# Reading an antibody interface on the acetolactate synthase small subunit

The starting design is an antibody Fv modelled against the small subunit of acetolactate synthase from Celerinatantimonas, or possibly one domain of it.

Target: MNQHTFEMQTRSAPEVLERILRVTRHRGFTVKSMQMDELGSEQAIRIRFTVCSERSISLLFNQLNKLIDVAQINELCNDQQQKWA

Starting design: VH: QVQLVQSGAEVKKPGSSVKVSCKASGGIFSKDVFSWVRQAPGQGLEWMGGIVVFFGKTNYAQKFQGRVTITADESTSTAYMELSSLRSEDTAVYYCARDKDPESEIVGGDLLVIAIWGQGTTVTVSS VL: QSALTQPASVSASPGQSITISCTGTSSDLGEDDTVSWYQQHPGKAPKLLIFDNNTRPSGVSHRFSGSKSGNTASLTISGLQAEDEADYYCASLLAAPAYVFGTGTKVTVL

A model of the two together, with the target as the first chain:
């Protein structure tokens, strides 16, 4: 069981978080923690996920990168774990 | 109905740049996703890059990384593709295309697809 | 990113069925990738025939169908007609936005 922490910037629309959680579950990943915060624009948010699975994280990133509401995905290392700003 | 109208044909010298415009009408431009695809004479379709307008998020095919710049201007509803350091092999028809809006609420059922194409812009690179 | 592999040409007589293959790798035509198909007549912009592997947009003949299995997608044209003589391209969605096109297939109606 491998654990991954990543951040993504998303459009702030009612369905976006739900869609991301569905994709995450469908690809066989369990969410261990999640943080979100509005960016300076009220139309975008930053989401930090910590997920675990026996599957490769690339399967999740490939699917998330196909969502137009997800701008960028950045994986974080354990020794570079950032505090929520 | 959504239409894409591209700028006219261009003749360029090697080493120069070209900037092709693509004006969109219909729909909501800030929700648009655009792709640029080229086709050299007698050759196949080649995806160059695209932009998600809302984020200004761009992706470029590795072959064009460093030479292509794709931008969008919301005030004029126009997408642009600029290709620099032109060579004779860049002679092609350049298409802008609008990707299908994934308005569907069904996750995993509706994904982006290039659906609406501009008329094409012929760029000829000759000395 | 290499183009997806298609046969260079396919020919058949009117009324016959043909199938065009489109083959990639697990990274460009894998489980997570969806395929679209395009028809292009000479001198014209491409036209969407199939999206989401097997879905026809409104106005596209039921003679066109698509499928995907493993790293291979297929376009089938049944009841071949003279107007089907064109170039056909597959494309795979890699990210929003990022695509890779196939090498293209020229269909000749004999």
């Amino acid at each position: 069981m491998n654990q991954h922490t990543f951040e993504m910037q998303t459009r702030s629309a009612p369905e976006v978080l739900e869609r991301i959680l569905r994709v995450t579950r469908h690809r066989g990943f369990t969410v261990k923690s999640m943080q979100m915060d509005e960016l300076g624009s009220e139309q975008a948010i930053r989401i930090r996920f910590t997920v675990c699975s026996e599957r490769s994280i690339s399967l999740l990133f490939n699917q998330l990168n196909k969502l137009i509401d997800v701008a960028q995905i950045n994986e974080l290392c354990n020794d570079q774990q950032q505090k929520w700003a | 109905q959504v239409q894409l109208v591209q700028s006219g044909a261009e003749v360029k010298k090697p080493g120069s740049s070209v900037k092709v415009s693509c004006k969109a009408s219909g729909g909501i431009f800030s929700k648009d996703v655009f792709s640029w695809v080229r086709q050299a004479p007698g050759q196949g379709l080649e995806w160059m890059g695209g932009i998600v307008v809302f984020f200004g998020k761009t992706n470029y095919a590795q072959k064009f990384q460093g030479r292509v710049t794709i931008t969008a201007d919301e005030s004029t509803s126009t997408a642009y593709m600029e290709l620099s350091s032109l060579r004779s092999e860049d002679t092609a028809v350049y298409y802008c295309a609008r990707d299908k809006d994934p308005e569907s609420e069904i996750v995993g059922g509706d994904l982006l697809v290039i659906a609406i194409w501009g008329q094409g812009t012929t760029v000829t690179v000759s000395s | 990113q290499s183009a997806l592999t298609q046969p260079a040409s396919v020919s058949a007589s009117p009324g016959q069925s043909i199938t065009i293959s489109c083959t990639g790798t697990s990274s460009d035509l894998g489980e997570d990738d969806t395929v679209s198909w395009y028809q292009q007549h000479p001198g014209k912009a491409p036209k969407l025939l199939i999206f989401d592997n097997n879905t026809r947009p409104s106005g596209v003949s039921h003679r066109f169908s698509g499928s995907k299995s493993g790293n291979t997608a297929s376009l089938t044209i049944s009841g071949l007609q003279a107007e089907d003589e064109a170039d056909y391209y597959c494309a795979s969605l890699l990210a929003a936005p990022a695509y890779v096109f196939g090498t293209g297939t020229k269909v000749t109606v004999l």

Numbering is sequential along each chain. H: and L: mark the antibody's heavy and light chains, and unprefixed residues belong to the target. Every structure and effect on binding here comes from computation, with nothing measured.

CDR-H2 rests against the target's strands, where H:Phe54 and H:Phe55 meet Arg11. H:Val33, H:Pro102, H:Leu112 and L:Ala96 gather around Ile68 in a target loop. In CDR-L1, L:Glu31, L:Asp32 and L:Asp33 form salt bridges with Arg55, Arg27 and Lys66, respectively. Each round mutates the running best, initially this design, and is compared with it.

## Round 1

Problem: What follows from H:Phe55→Val in CDR-H2 and L:Leu94→Arg in CDR-L3?

Solution: Predicted affinity decreases sharply, and the model cannot place the variant reliably. H:Phe55 lies across Gln9, Thr10, Arg11, Asp69 and Ala71, a surface probably too broad for valine. L:Leu94 only grazes Asn62 and Lys66, but arginine there could repel the lysine. Either mutation may be responsible.

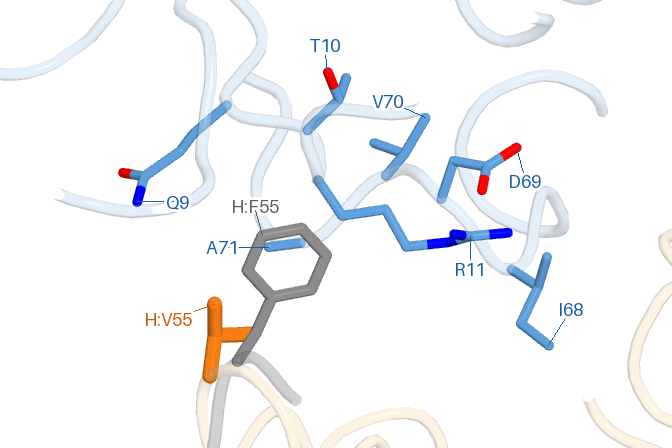
H:Phe55→Val near Thr10, Arg11 and Asp69, with the old side chain gray, the new one orange and target residues blue. The close-ups each come from a single predicted structure, whose polar contacts are dashed; the text goes by what most predictions agree on, which may be fewer bonds.

## Round 2

Problem: How does the design respond to H:Lys57→Glu in CDR-H2 and H:Val107→Leu in CDR-H3?

Solution: The pair is predicted to be very harmful, leaving no trustworthy pose. H:Lys57 packs against Ala71 and hydrogen-bonds to its backbone, whereas H:Val107 merely brushes Arg19. Glutamate cannot donate a hydrogen bond as lysine does, making it the likelier, though unproven, cause.

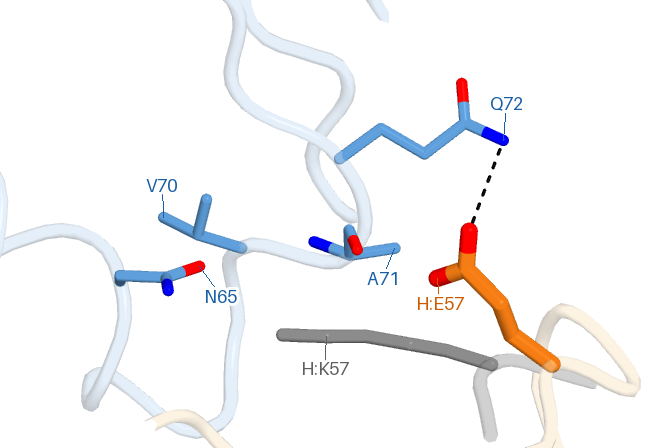
H:Lys57→Glu beside Val70 and Ala71.

## Round 3

Problem: What does L:Glu31→Asp do in CDR-L1?

Solution: It is predicted to be harmless, with no real gain, and is not kept. The shorter aspartate loses the salt bridge to Arg55 and finds no lasting partner, which suggests that this bridge contributes little.

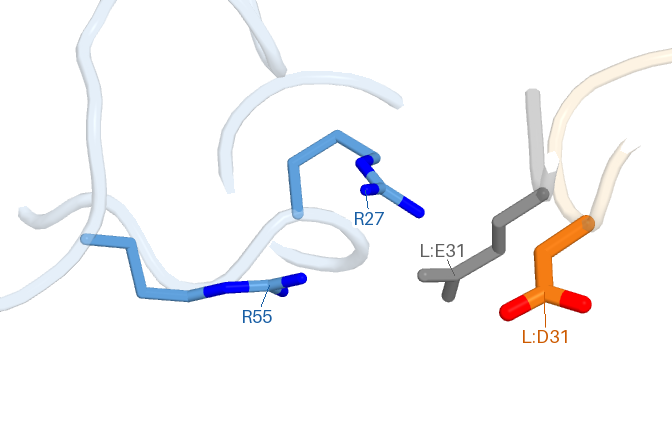
L:Glu31→Asp near Arg27 and Arg55.

## Round 4

Problem: What comes of H:Pro102→Asp in CDR-H3 with L:Ala96→Gly in CDR-L3?

Solution: The combination is computed to be unfavorable, and its placement is uncertain. Both original residues touch Ile68, and L:Ala96 also contacts Lys66 and forms a backbone-to-backbone hydrogen bond with Asn65. Aspartate puts charge beside a nonpolar side chain, glycine removes a methyl group, and either could loosen its loop.

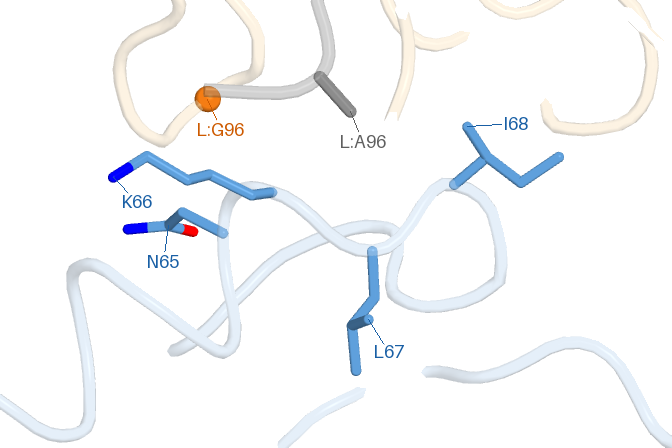
L:Ala96→Gly beside Asn65, Lys66 and Ile68.

## Round 5

Problem: How does L:Leu93→Gln in CDR-L3 fare?

Solution: It is predicted to improve binding and joins the running best. Like leucine, glutamine packs against Lys66, but its amide also hydrogen-bonds to that residue's backbone, plausibly explaining the gain. H:Leu111 now touches Lys66 too, and a backbone hydrogen bond involving L:Asp32 shifts from Lys66 to Gln63.

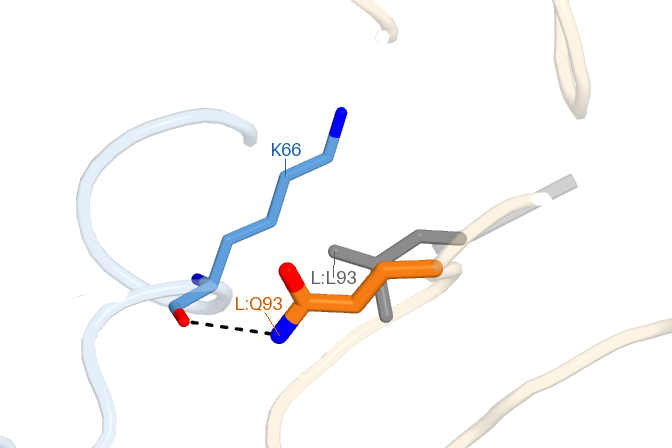
L:Leu93→Gln next to Lys66.

## Round 6

Problem: What is the effect of H:Asp101→Asn and H:Val107→Thr, both in CDR-H3?

Solution: Predicted affinity increases, and both are carried forward. Neither old residue holds a steady contact in the preceding model. Now H:Asn101 packs against Ile68, perhaps more easily without a charge, and H:Thr107 makes a backbone hydrogen bond with His26. H:Glu103 gains a salt bridge to Arg22, while H:Leu111 leaves Lys66. The credit cannot be divided between the mutations.

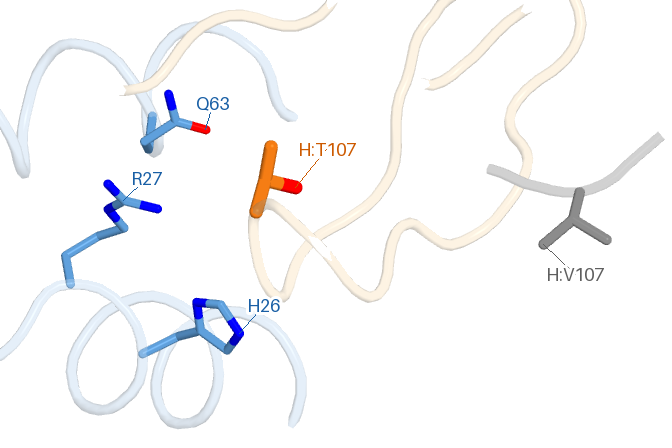
H:Val107→Thr near His26, Arg27 and Gln63.

## Round 7

Problem: What happens with H:Val52→Leu in CDR-H2 and L:Leu94→Ser in CDR-L3?

Solution: They are predicted to impair binding severely, and no dependable pose emerges. H:Val52 only skims Ile68, as L:Leu94 does Asn62 and Lys66. Such faint contacts do not explain the loss, though these residues might support their loops' shapes.

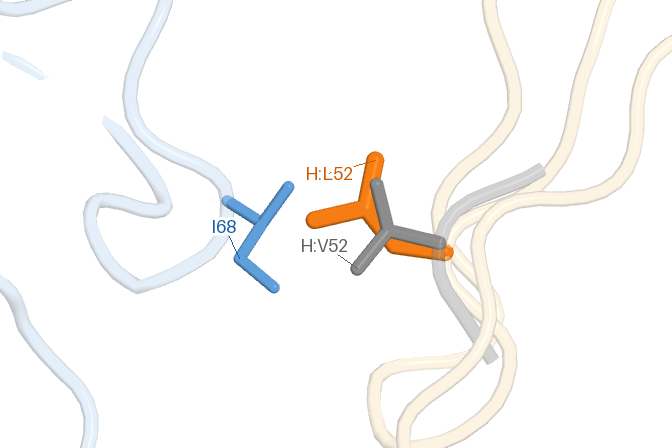
H:Val52→Leu near Ile68.

## Round 8

Problem: Where does L:Ala96→Phe in CDR-L3 lead?

Solution: This single mutation is computed to be highly unfavorable, with no reliable placement. Alanine sits against Lys66 and Ile68 while its backbone bonds to that of Asn65. So close an approach probably leaves no room for a ring.

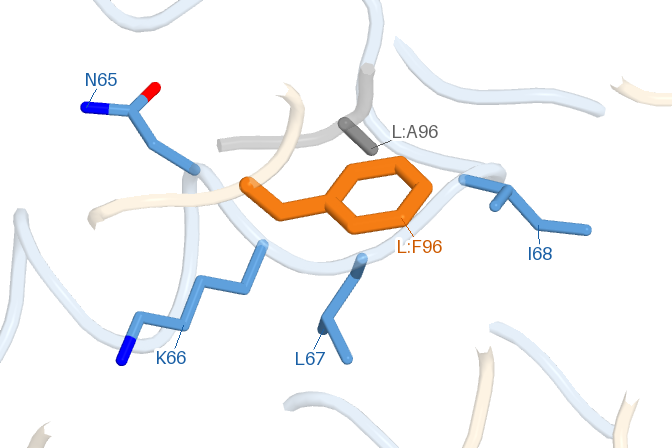
L:Ala96→Phe beside Asn65, Lys66 and Ile68.

## Round 9

Problem: What results from H:Gly108→Tyr in CDR-H3 with L:Ala96→Asn in CDR-L3?

Solution: Predicted affinity decreases steeply, and the pose is unresolved. H:Gly108 has a backbone hydrogen bond with Arg22 that a rigid ring might disturb. Asparagine may crowd the snug spot by Lys66 and Ile68, consistent with round 8, but neither mutation is isolated here.

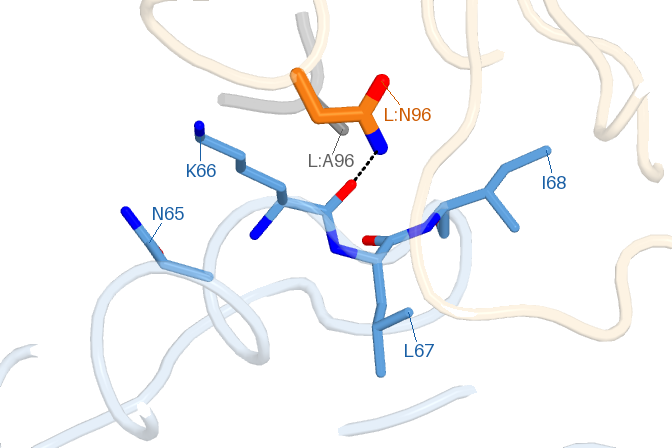
L:Ala96→Asn among Asn65, Lys66, Leu67 and Ile68.

## Round 10

Problem: How do H:Val33→Trp in CDR-H1 and H:Gly108→Glu in CDR-H3 affect the design?

Solution: Together they are predicted to be very harmful, and the model settles on no convincing pose. H:Val33 touches Ile68, where tryptophan may be too bulky. Glutamate might seem suited to Arg22, the glycine's hydrogen-bond partner, but the pairing hides its individual effect.

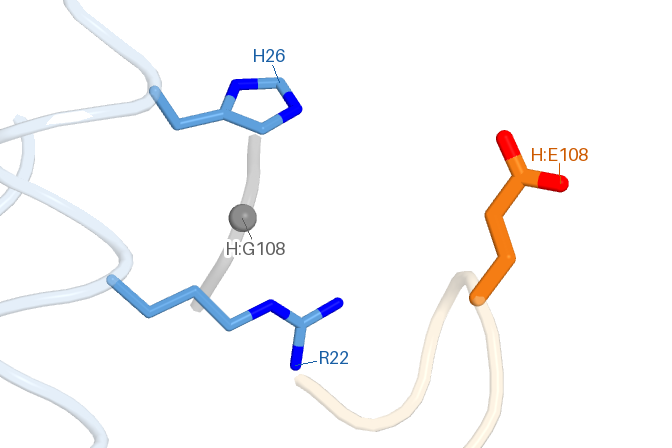
H:Gly108→Glu near Arg22 and His26.

## Round 11

Problem: What do L:Asp33→Arg in CDR-L1 and L:Ala95→Trp in CDR-L3 bring?

Solution: They are computed to be strongly unfavorable, and the binder's position becomes doubtful. Arginine replaces the acidic salt-bridge partner of Lys66 with a like charge. Tryptophan adds considerable bulk where alanine lightly touches Asn65 and Lys66. Repulsion, crowding or both could be involved.

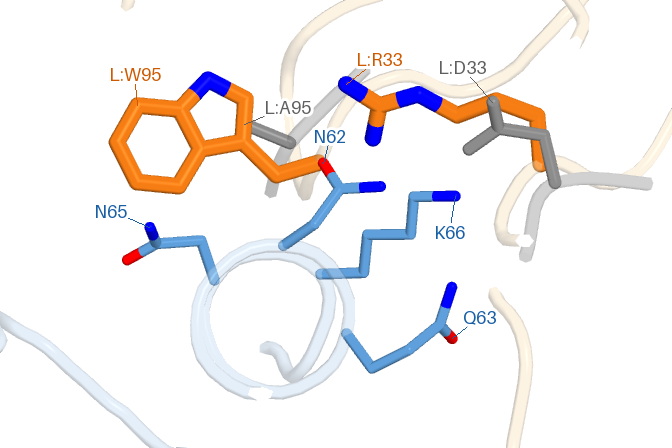
L:Asp33→Arg and L:Ala95→Trp near Asn62, Asn65 and Lys66.

## Round 12

Problem: What follows from H:Phe54→Leu and H:Phe55→Lys in CDR-H2?

Solution: The pair is predicted to impair binding greatly, without a credible pose. Both rings lie against Arg11, and H:Phe55 also covers Thr10, Asp69 and Ala71. Aromatic faces suit arginine's flat, charged end, so losing them plausibly hurts, and lysine adds positive charge nearby.

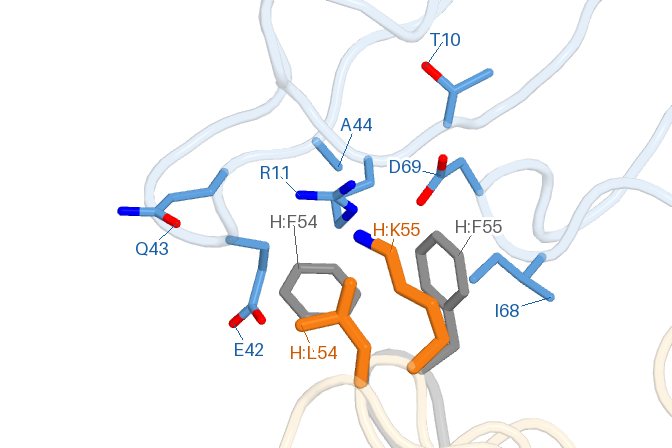
H:Phe54→Leu and H:Phe55→Lys around Arg11, Gln43 and Asp69.

## Round 13

Problem: How do H:Asp110→Gln in CDR-H3 and L:Asp32→Tyr in CDR-L1 fare?

Solution: They are predicted to be helpful and enter the running best. H:Gln110 keeps the packing against Arg19 but loses aspartate's salt bridge. L:Tyr32 gives up the bridge to Arg27 and the contacts with Gln63, yet still packs against Arg27 and hydrogen-bonds to Arg55. H:Thr107 gains a backbone hydrogen bond with Arg27. Neutral side chains can apparently serve these helical arginines well, though which mutation helps is unknown.

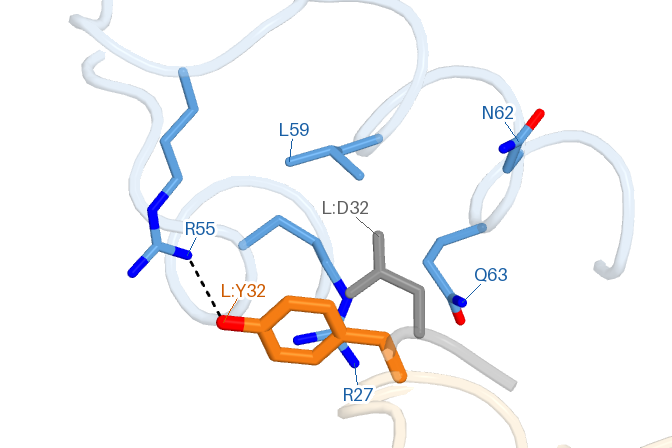
L:Asp32→Tyr near Arg27, Arg55 and Gln63.

## Round 14

Problem: What comes of H:Gly108→Gln in CDR-H3 with L:Asn54→Ser in CDR-L2?

Solution: Predicted affinity increases, and both are kept. H:Gln108 preserves the backbone hydrogen bond with Arg22 and adds packing against Arg22 and His26. L:Tyr32 now also touches Leu59 and Gln63, and the bridge from L:Glu31 to Arg55 reappears. Neither residue at L:54 steadily contacts the target, so glutamine is the likelier contributor. There is evidently room at H:108, and the losses in rounds 9 and 10 may reflect those particular side chains or their accompanying mutations.

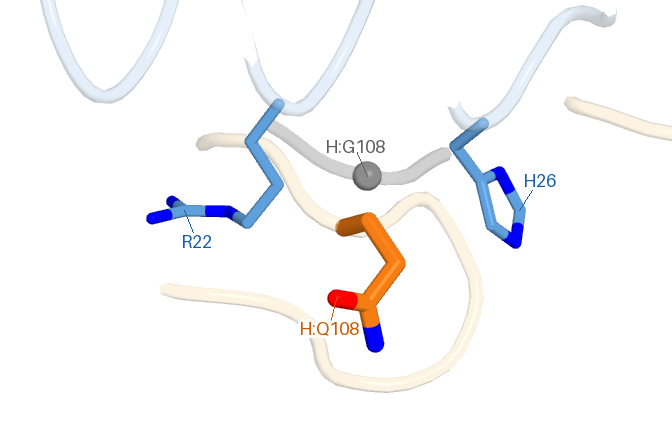
H:Gly108→Gln beside Arg22 and His26.

## Round 15

Problem: What does H:Gln110→Gly do in CDR-H3?

Solution: It is computed to be unfavorable. By now glutamine both packs against and hydrogen-bonds to Arg19. Glycine instead forms a backbone-to-backbone bond with Ile68, while H:Phe55 picks up Val70 and H:Leu111 touches Lys66. However, H:Asn101 leaves Ile68, and H:Glu103 loses its salt bridges to Arg19 and Arg22. A side chain at H:110 seems to help hold the loop against the helix.

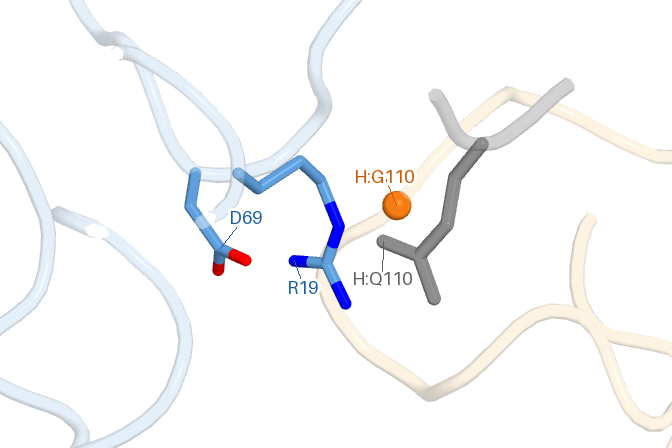
H:Gln110→Gly near Arg19 and Asp69.

## Round 16

Problem: What is the effect of H:Lys57→Met in CDR-H2 and H:Thr107→Tyr in CDR-H3?

Solution: Predicted affinity decreases greatly. Methionine still touches Ala71 but loses lysine's hydrogen bond, which in the running best goes to the Val70 backbone. H:Tyr107 retains the backbone bond with Arg27, and H:Phe55 regains Gln9. The missing donor at H:57 would fit round 2, although both rounds also enlarge H:107.

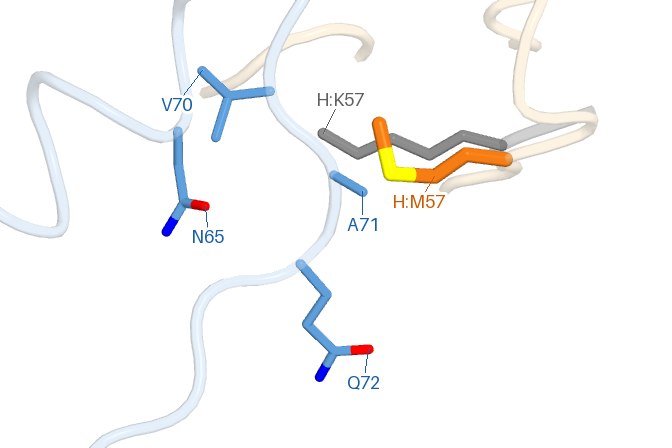
H:Lys57→Met beside Val70 and Ala71.

## What the target wants

The overall best comes from round 14. It carries H:Asp101→Asn, H:Val107→Thr, H:Gly108→Gln, H:Asp110→Gln, L:Asp32→Tyr, L:Asn54→Ser and L:Leu93→Gln. Its modelled interface is confident, and its predicted binding is far better than the starting design's.

Final design: VH: QVQLVQSGAEVKKPGSSVKVSCKASGGIFSKDVFSWVRQAPGQGLEWMGGIVVFFGKTNYAQKFQGRVTITADESTSTAYMELSSLRSEDTAVYYCARDKNPESEITQGQLLVIAIWGQGTTVTVSS VL: QSALTQPASVSASPGQSITISCTGTSSDLGEYDTVSWYQQHPGKAPKLLIFDNSTRPSGVSHRFSGSKSGNTASLTISGLQAEDEADYYCASQLAAPAYVFGTGTKVTVL

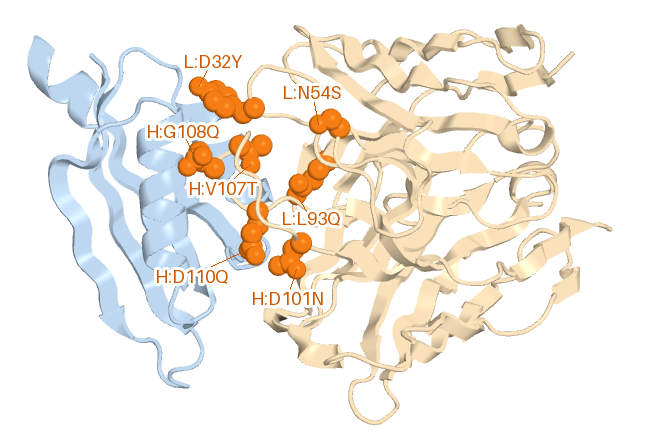
The whole final complex, with the target pale blue, the binder pale orange and side chains that differ from the start as orange spheres.

Along the strands, the predictions favor aromatic rings at H:54 and H:55 against Arg11, and lysine at H:57 as a donor to the backbone around Val70 and Ala71. Around Ile68 they favor modest, uncharged residues: H:Val33, H:Asn101, H:Leu112 and especially L:Ala96. Lys66 is served by an acid at L:33 and by glutamine at L:93, which reaches its backbone.

On the helical face, the favored design places H:Glu103 between Arg19 and Arg22 and surrounds it with neutral polar residues: H:Gln110 at Arg19, H:Gln108 at Arg22 and His26, and H:Thr107 and L:Tyr32 at Arg27. Not every arginine appears to need an acid.

The predictions argue most directly against a large ring at L:96 and glycine at H:110. With less certainty, because these mutations come in pairs, they also discourage crowding Ile68, placing positive charge beside Lys66, and removing the rings or the lysine of CDR-H2.